# Side-chain swaps in a minibinder against a Nocardiopsis DUF6879 protein

The target is a DUF6879 domain-containing protein from Nocardiopsis.

Target sequence: MADFFRTFDDFRHQVFRLETLDLYDSKSERVPLERFRAGLPQDPSWLGPWADRVRAINRRGASIGRVHVVSEPLTEYVIFEMTCAYPSNIDAGEEIAILPRPTAEKLGVPDGDYWLFDDERVGRMVYDDDGALTHVDVTSDPVVVDEYVHWRQVCRANAVPLRRYLPQAGLRSLIGFEHHFQEG

Starting binder sequence: EIFAVRFRDDDGRTYALVFVRPAGGDHIYVFVFEPDDDDDDDDDYTFLPVHRIPASEFKPTPATFRALVQ

A model of the two together, with the target as the first chain:
Amino acid sequence: MADFFRTFDDFRHQVFRLETLDLYDSKSERVPLERFRAGLPQDPSWLGPWADRVRAINRRGASIGRVHVVSEPLTEYVIFEMTCAYPSNIDAGEEIAILPRPTAEKLGVPDGDYWLFDDERVGRMVYDDDGALTHVDVTSDPVVVDEYVHWRQVCRANAVPLRRYLPQAGLRSLIGFEHHFQEG
Amino acid sequence: EIFAVRFRDDDGRTYALVFVRPAGGDHIYVFVFEPDDDDDDDDDYTFLPVHRIPASEFKPTPATFRALVQ
């Protein structure tokens, strides 16, 4: 696990993340998620370490981006991420896009999370049934890595940047809402 | 749980307002997306601060929308 994190400090060009779960159980998110569910104000301090990492990546001329495969309708956890975390991540310079699960399934996108560094190294993230990370399987085998490069290309070509996803999803709901929202 | 409106201000600028209410939640979160007059810059991820409004106080009126974009 510690050796995997060093890759964030030494890759040269780009890192890509595929997220495939509708719920993660991350230690740093437990308190913010509880506050979100309770309708309480957020303390943004938990976002600082990741934002600092993103800024450092961008400062050295590299990039970081992710695609998150989500179910529709959105789960409460994904709404929490979009409301409380993703805006800060994007402000720090992370690229974030959304891929609806039915689209991912039609395209054959693998149902598994990973980090891909410089088209050279893959960390396959393994989660338990509660969404907690159990371990990371790391490989630099070019044949295996090339498969994940392919899926990044597919995901990027079909995902919608968060800024465009939210208005589009809301407008679809508004059309349905108007059909059922009659005032007399 | 998620819906949007387009709002045109007095200067003719059009905004997208996206309203998100968690299931059973007491609050509505409002994203405001500003107009993009530069068609050549299609990946502008500038978010305005997200508003958080008690659902009991929210009224979807032009006056409310005007306040949200200011």
């Amino acid at each position: 696990m510690a050796d995997f994190f060093r890759t964030f400090d030494d890759f040269r060009h780009q890192v890509f993340r595929l997220e495939t779960l509708d719920l993660y159980d991350s230690k740093s998110e437990r308190v913010p998620l509880e506050r979100f569910r309770a309708g309480l104000p957020q303390d943004p301090s938990w976002l600082g370490p990741w934002a600092d990492r993103v800024r450092a990546i961008n400062r050295r001329g590299a990039s970081i981006g992710r695609v998150h495969v989500v179910s529709e309708p959105l789960t409460e956890y994904v709404i929490f991420e979009m409301t409380c975390a993703y805006p800060s991540n994007i402000d720090a310079g992370e690229e974030i896009a959304i891929l609806p699960r039915p689209t991912a399934e039609k395209l054959g996108v693998p149902d598994g999370d990973y980090w891909l560094f410089d088209d050279e190294r893959v960390g396959r993230m393994v989660y338990d049934d509660d969404g907690a990370l159990t371990h990371v399987d790391v490989t630099s085998d070019p044949v295996v890595v090339d498969e994940y490069v392919h899926w990044r290309q597919v995901c990027r070509a079909n995902a919608v940047p968060l800024r465009r996803y939210l208005p589009q999803a809301g407008l679809r709901s508004l059309i349905g809402f108007e059909h059922h929202f009659q005032e007399g | 749980e998620i819906f949007a409106v387009r709002f045109r201000d007095d200067d003719g600028r059009t905004y997208a307002l996206v309203f998100v209410r968690p299931a059973g939640g007491d609050h509505i979160y409002v994203f405001v997306f500003e107009p993009d007059d530069d068609d050549d810059d299609d990946d502008d991820y500038t978010f305005l601060p997200v508003h958080r409004i008690p659902a009991s106080e929210f009224k979807p009126t032009p006056a409310t929308f005007r306040a949200l974009v200011q």

All structures and binding outcomes here are computed, and none has been measured.

## H27Y

The predicted binding outcome for H27Y, compared with the starting design, is a wash. Binder H27, on strand 3, only grazes target G39, and the tyrosine finds no lasting partner. The position seems too peripheral for a larger ring to matter, and the starting design remains the running best.

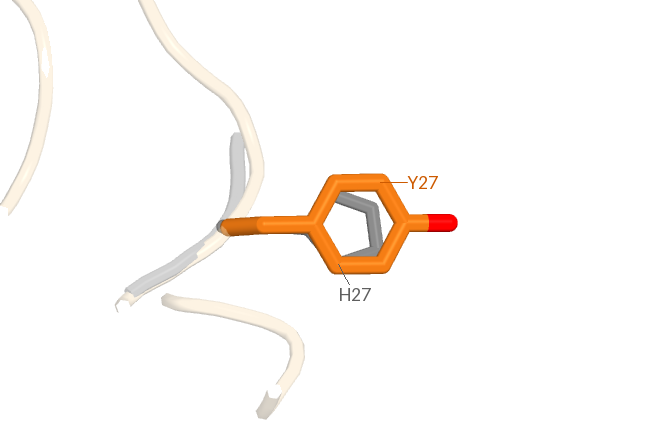
H27Y with the old binder laid onto the new pose, the old side chain gray and the new one orange; target residues, blue in close-ups, are too distant to appear. Here and below, any dashes link polar atoms that lie close in one sampled model; some don't hold up in repeat predictions, and the text doesn't count them.

## A4E, E34D and D44G

On this prediction, A4E, E34D and D44G together would make binding no different. On binder strand 1, E4 still lies against target G170 and L171 but loses alanine's backbone hydrogen bond to G170. The other swaps release target R163, which had formed a salt bridge with binder D44. The pose shifts, and new hydrogen bonds from binder Y29 to target E76 and from binder R52 to the target R37 backbone may compensate. The swaps are not kept.

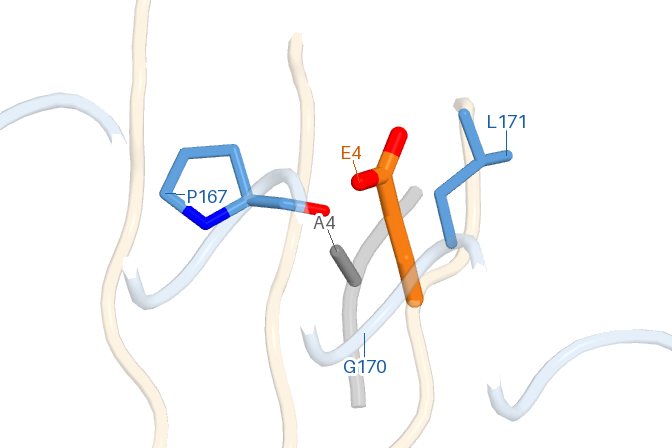
Binder swap A4E beside target P167, G170 and L171.

## D26G, H27Y and F31L

When D26G, H27Y and F31L are introduced, the modelled complex is about as tight as before. On binder strand 3, F31 reaches target M82, T83 and L166, whereas the smaller leucine reaches only L166. Binder Y27 now rests on target G39, and loop position 26 stays unengaged. Added packing elsewhere may offset the missing ring, and the running best is unchanged.

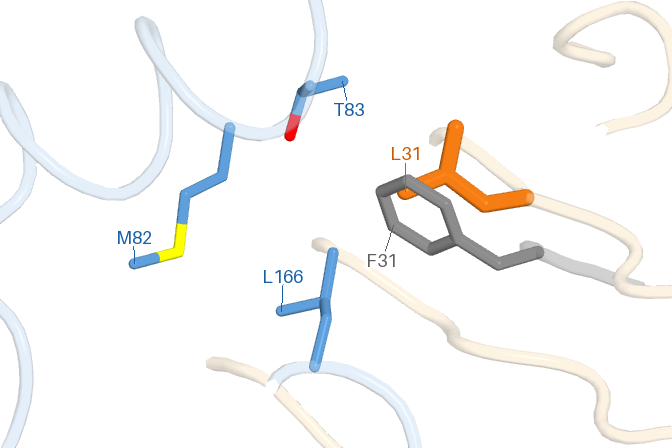
Binder swap F31L with target M82, T83 and L166.

## P49H, R52K, P62D and F65L

For the binder carrying P49H, R52K, P62D and F65L, predicted association is on par with the running best. Of these positions, only 52, on strand 4, meets the target. Arginine hydrogen-bonds to the target G39 backbone, while lysine, in a shifted pose, bonds to the target R37 backbone and pairs with target E76. Either positive side chain appears to find polar partners here. The variant is set aside.

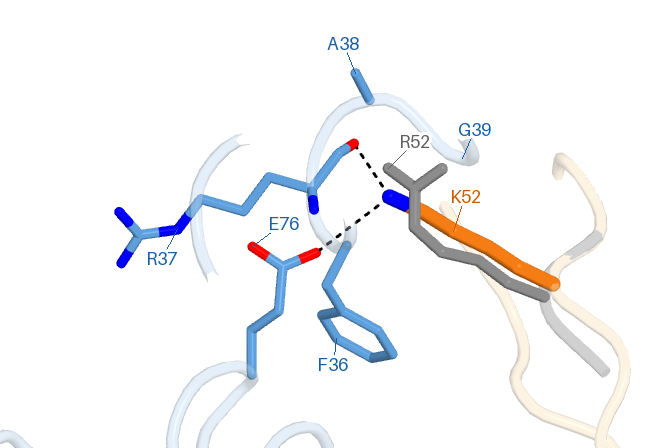
R52K near target F36, R37, G39 and E76, with the old binder laid onto the new pose.

## F3L, R6A and Y45I

Against the running best, the computed outcome for F3L, R6A and Y45I is neither gain nor loss. On binder strand 4, Y45 spans target I90, P161 and R163, but the shorter isoleucine retains only I90. On strand 1, L3 gains nonpolar contact with target L174 and F177, while A6 gives up a faint touch on target L171. These changes may cancel, and none is retained.

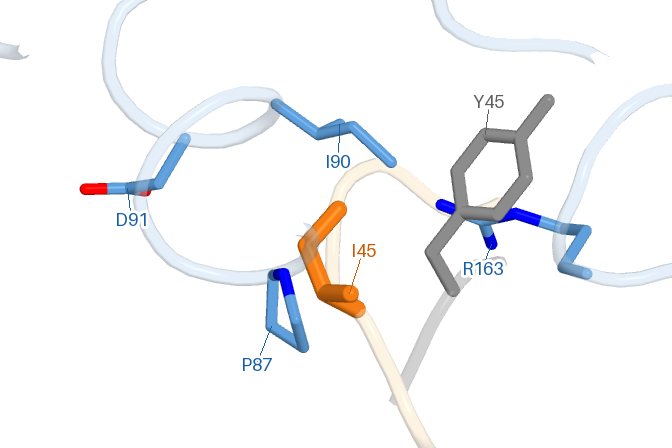
Y45I near target P87, I90, D91 and R163, with the old binder laid onto the new pose.

## F7W and F33Y

On this prediction, F7W and F33Y would make binding stronger. Binder position 7 has no steady target contact with either ring. Binder Y33 keeps phenylalanine's packing against target L166 and P167 but leaves R163. The pose shifts, bringing binder I2 onto target L166 and binder P22 and Y29 to target E76. This reseating may explain the gain, though neither swap can be credited alone. The variant becomes the running best.

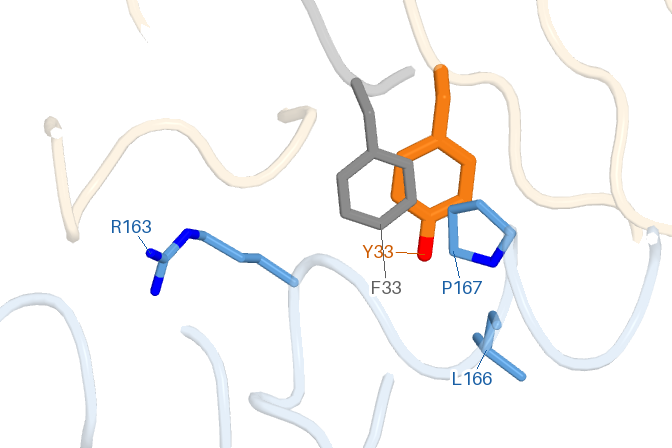
Binder swap F33Y beside target R163, L166 and P167.

## E1H

When E1H is introduced, the predicted complex is no tighter or weaker. The binder's first residue only brushes target P73, whether it is glutamate or histidine. Its charge therefore seems to matter little, and E1 stays.

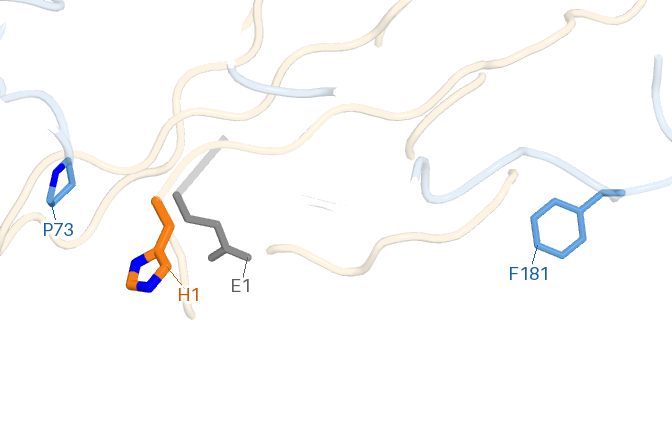
Binder swap E1H with target P73 and F181.

## A4L, A23G, Y33I and R52A

For the binder carrying A4L, A23G, Y33I and R52A, predicted association is strongly disfavored relative to the running best. No reliable pose emerges, so only the old contacts offer clues. Binder A4 and A23 made backbone hydrogen bonds to target G170 and L74, binder Y33 covered target L166 and P167, and binder R52 bonded to the target R37 backbone.

Leucine may crowd position 4, glycine may loosen its loop, and the other swaps remove a ring and a hydrogen-bond donor. These effects cannot be separated, and the variant is dropped.

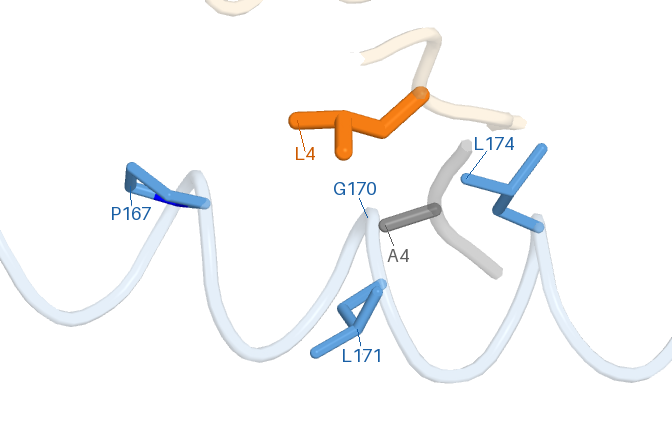
Binder swap A4L with target P167, G170, L171 and L174.

## D42W and F65M

The predicted binding outcome for D42W and F65M, compared with the running best, is a gain. In a binder loop, D42 lay against target R163, whereas tryptophan covers target P167 and L171. On the binder helix, M65 reaches target F177 and F181, where F65 had no lasting contact. Binder D43 also gains a salt bridge with target R164. Burying more nonpolar surface at either site plausibly helps, and both swaps are carried forward.

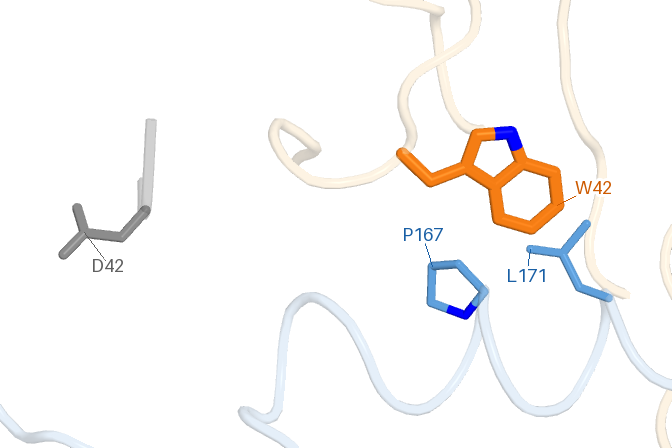
D42W against target P167 and L171, with the old binder laid onto the new pose.

## P22A

On this prediction, P22A would leave binding much the same. The binder's loop proline touches target T75, E76 and I79, and alanine keeps only E76. Binder Y29 also loses its hydrogen bond to target E76, but binder V18 and F31 gain packing against target P167 and M82, respectively. The interface appears to absorb the smaller residue by redistributing its contacts. P22 stays.

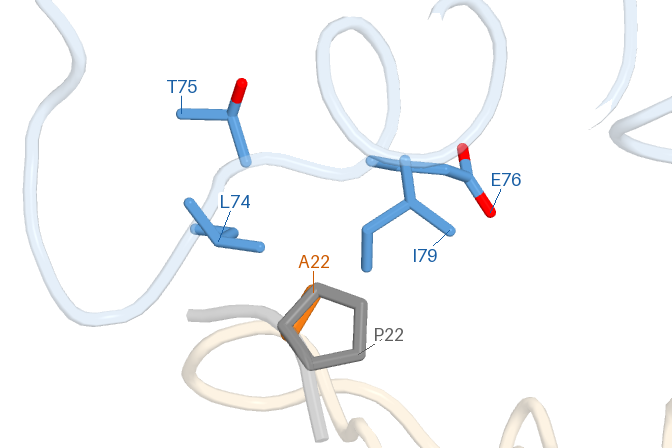
Binder swap P22A beside target L74, T75, E76 and I79.

## A16L

When A16L is introduced, the modelled complex is tighter. On binder strand 2, alanine makes no steady contact, while the longer leucine reaches target P167 and L171. Because this swap comes alone, the gain can be assigned to it. Leucine probably fills space over a nonpolar stretch of target helix and shields it from water. L16 joins the running best.

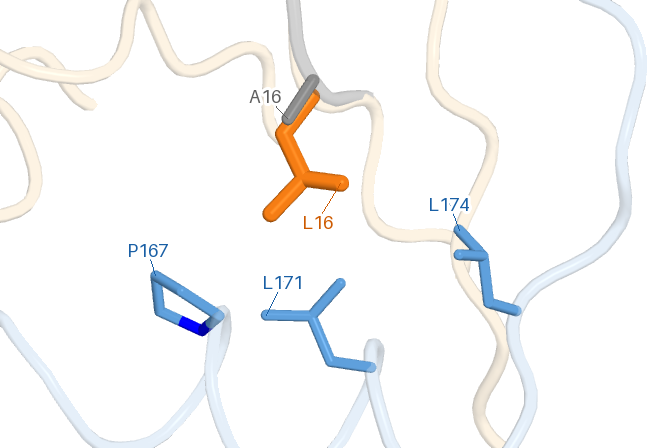
Binder swap A16L with target P167, L171 and L174.

## F3T, H27I, F47R and P60Y

For the binder carrying F3T, H27I, F47R and P60Y, computed association is favored over the running best. Binder T3 keeps contact with target I175 but leaves S173, and loop position 60 moves from target F177 to I175. On binder strand 4, R47 skims target P87 where F47 had no partner, and position 27 remains unengaged. Binder A4 loses its backbone bond to target G170. These contacts do not clearly explain the gain, but all four swaps are kept.

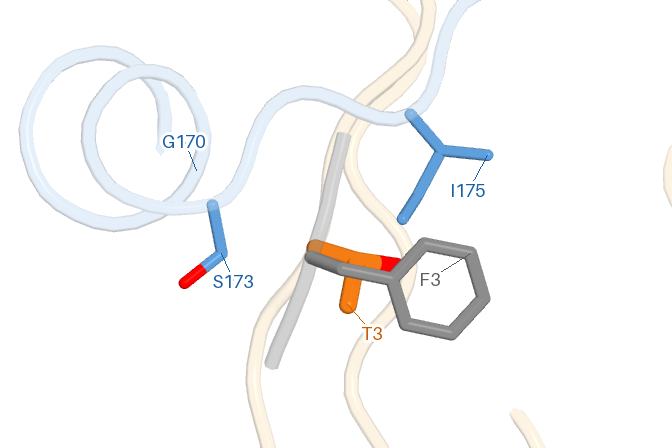
Binder swap F3T beside target G170, S173 and I175.

## I2L and Y29K

Set against the running best, the predicted outcome for I2L and Y29K is a large loss, and the variant cannot be placed reliably on the target. Binder I2 had rested on target A169. Binder Y29, on strand 3, had packed against target F36 and I79 while hydrogen-bonding to E76. Lysine could pair with that glutamate but lacks a flat ring for its nonpolar neighbors. That is a plausible cause, although the altered branching at position 2 may contribute. Neither swap is kept.

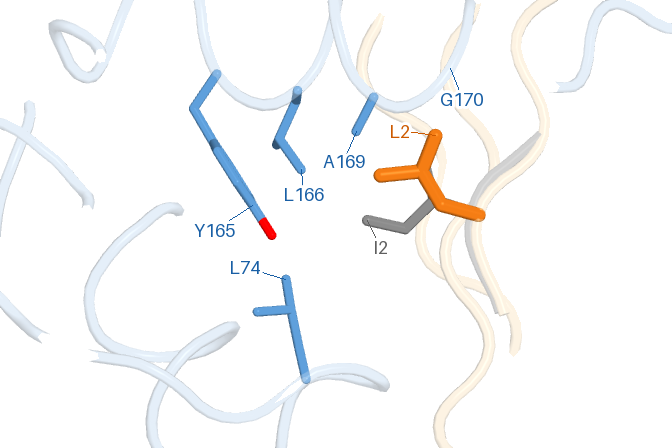
I2L near target L74, Y165, L166, A169 and G170, with the variant laid onto the earlier design's pose.

## P62D

On this prediction, P62D would make no real difference to binding. On the binder helix, proline lies against target F177, while aspartate lies against target F181. Exchanging one aromatic neighbor for another seems an even trade despite the added charge, and P62 remains.

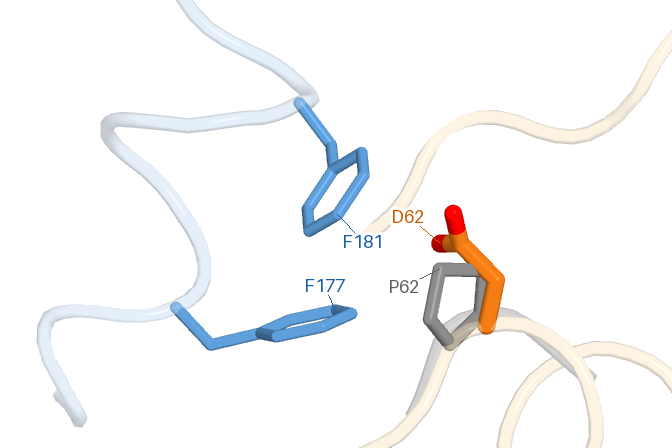
Binder swap P62D with target F177 and F181.

## W42M and T61Y

When W42M and T61Y are introduced, the complex is expected to be about equally tight. Binder M42 preserves tryptophan's contact with target P167 and adds R164, suggesting that a flexible nonpolar chain can stand in for the ring. Binder loop position 61 only grazes target F177 with either residue. The running best stands.

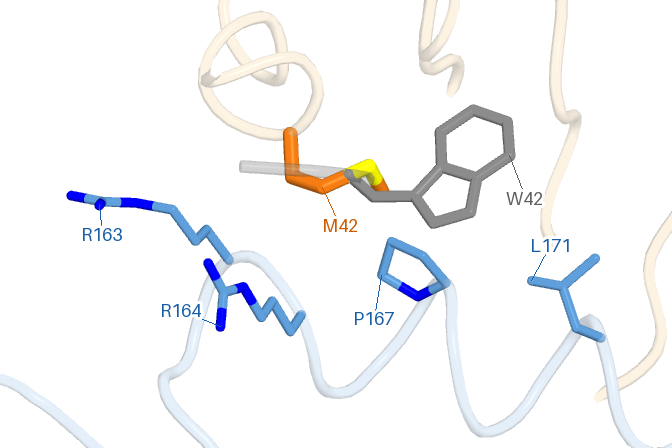
Binder swap W42M near target R163, R164, P167 and L171.

## R21P, P49G and T61D

For the binder carrying R21P, P49G and T61D, predicted association is favored over the running best. Before and after, binder loop positions 21 and 61 only brush target P73 and F177, respectively, and position 49 on strand 4 has no steady partner.

The new contacts arise elsewhere: binder E1 hydrogen-bonds to target S173, binder T3 packs against that serine, and binder Y29 against target E76. Adding one proline and removing another may adjust the backbone, but this indirect effect is uncertain. All three swaps are kept.

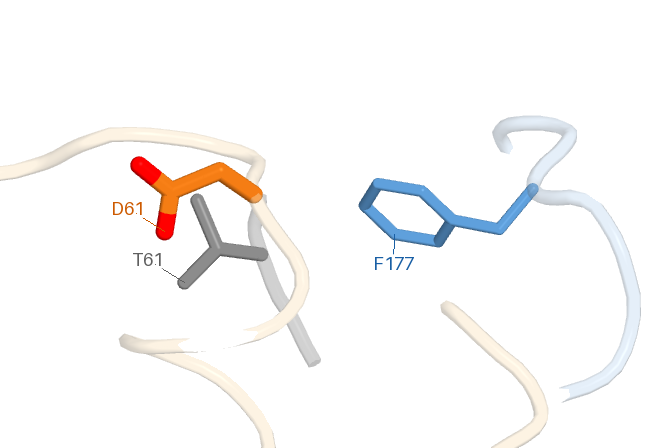
Binder swap T61D beside target F177.

## The final design

The overall best carries F3T, F7W, A16L, R21P, H27I, F33Y, D42W, F47R, P49G, P60Y, T61D and F65M. It is predicted to bind far better than the starting design, with a confidently modelled interface.

Final binder sequence: EITAVRWRDDDGRTYLLVFVPPAGGDIIYVFVYEPDDDDDDWDDYTRLGVHRIPASEFKYDPATMRALVQ

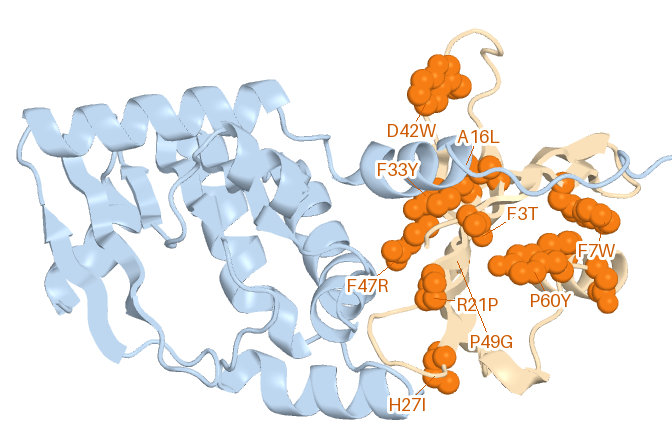
The final complex, with the target pale blue, the binder pale orange and side chains that differ from the start as orange spheres.

## What this target wants from a binder

The predictions favor nonpolar cover for target L166, P167 and L171, supplied by binder L16, V18, F31, Y33, W42 and Y45. Leucine at 16 is the only gain traced to a single swap, and either tryptophan or methionine appears to serve at 42.

Around target F36, E76 and I79, they favor a ring with a hydrogen-bonding tip, as in binder Y29, supported by nonpolar V20 and P22. Long donors suit the nearby target backbone: binder R52 bonds to target R37, and binder R47 to target M82 and T83.

Along the target's loops, the favored design uses the backbones of small residues, pairing binder A4 with target S173 and I175 and binder A23 with target L74. Binder V5, Y60, P62 and M65 add largely nonpolar cover for target I175 and F177.

The combinations to avoid are I2L with Y29K, and A4L with A23G, Y33I and R52A. Each removes an interface tyrosine while disturbing other contacts, and each sharply weakens predicted binding. Lone swaps at fringe binder positions 1 and 27 bring no predicted benefit.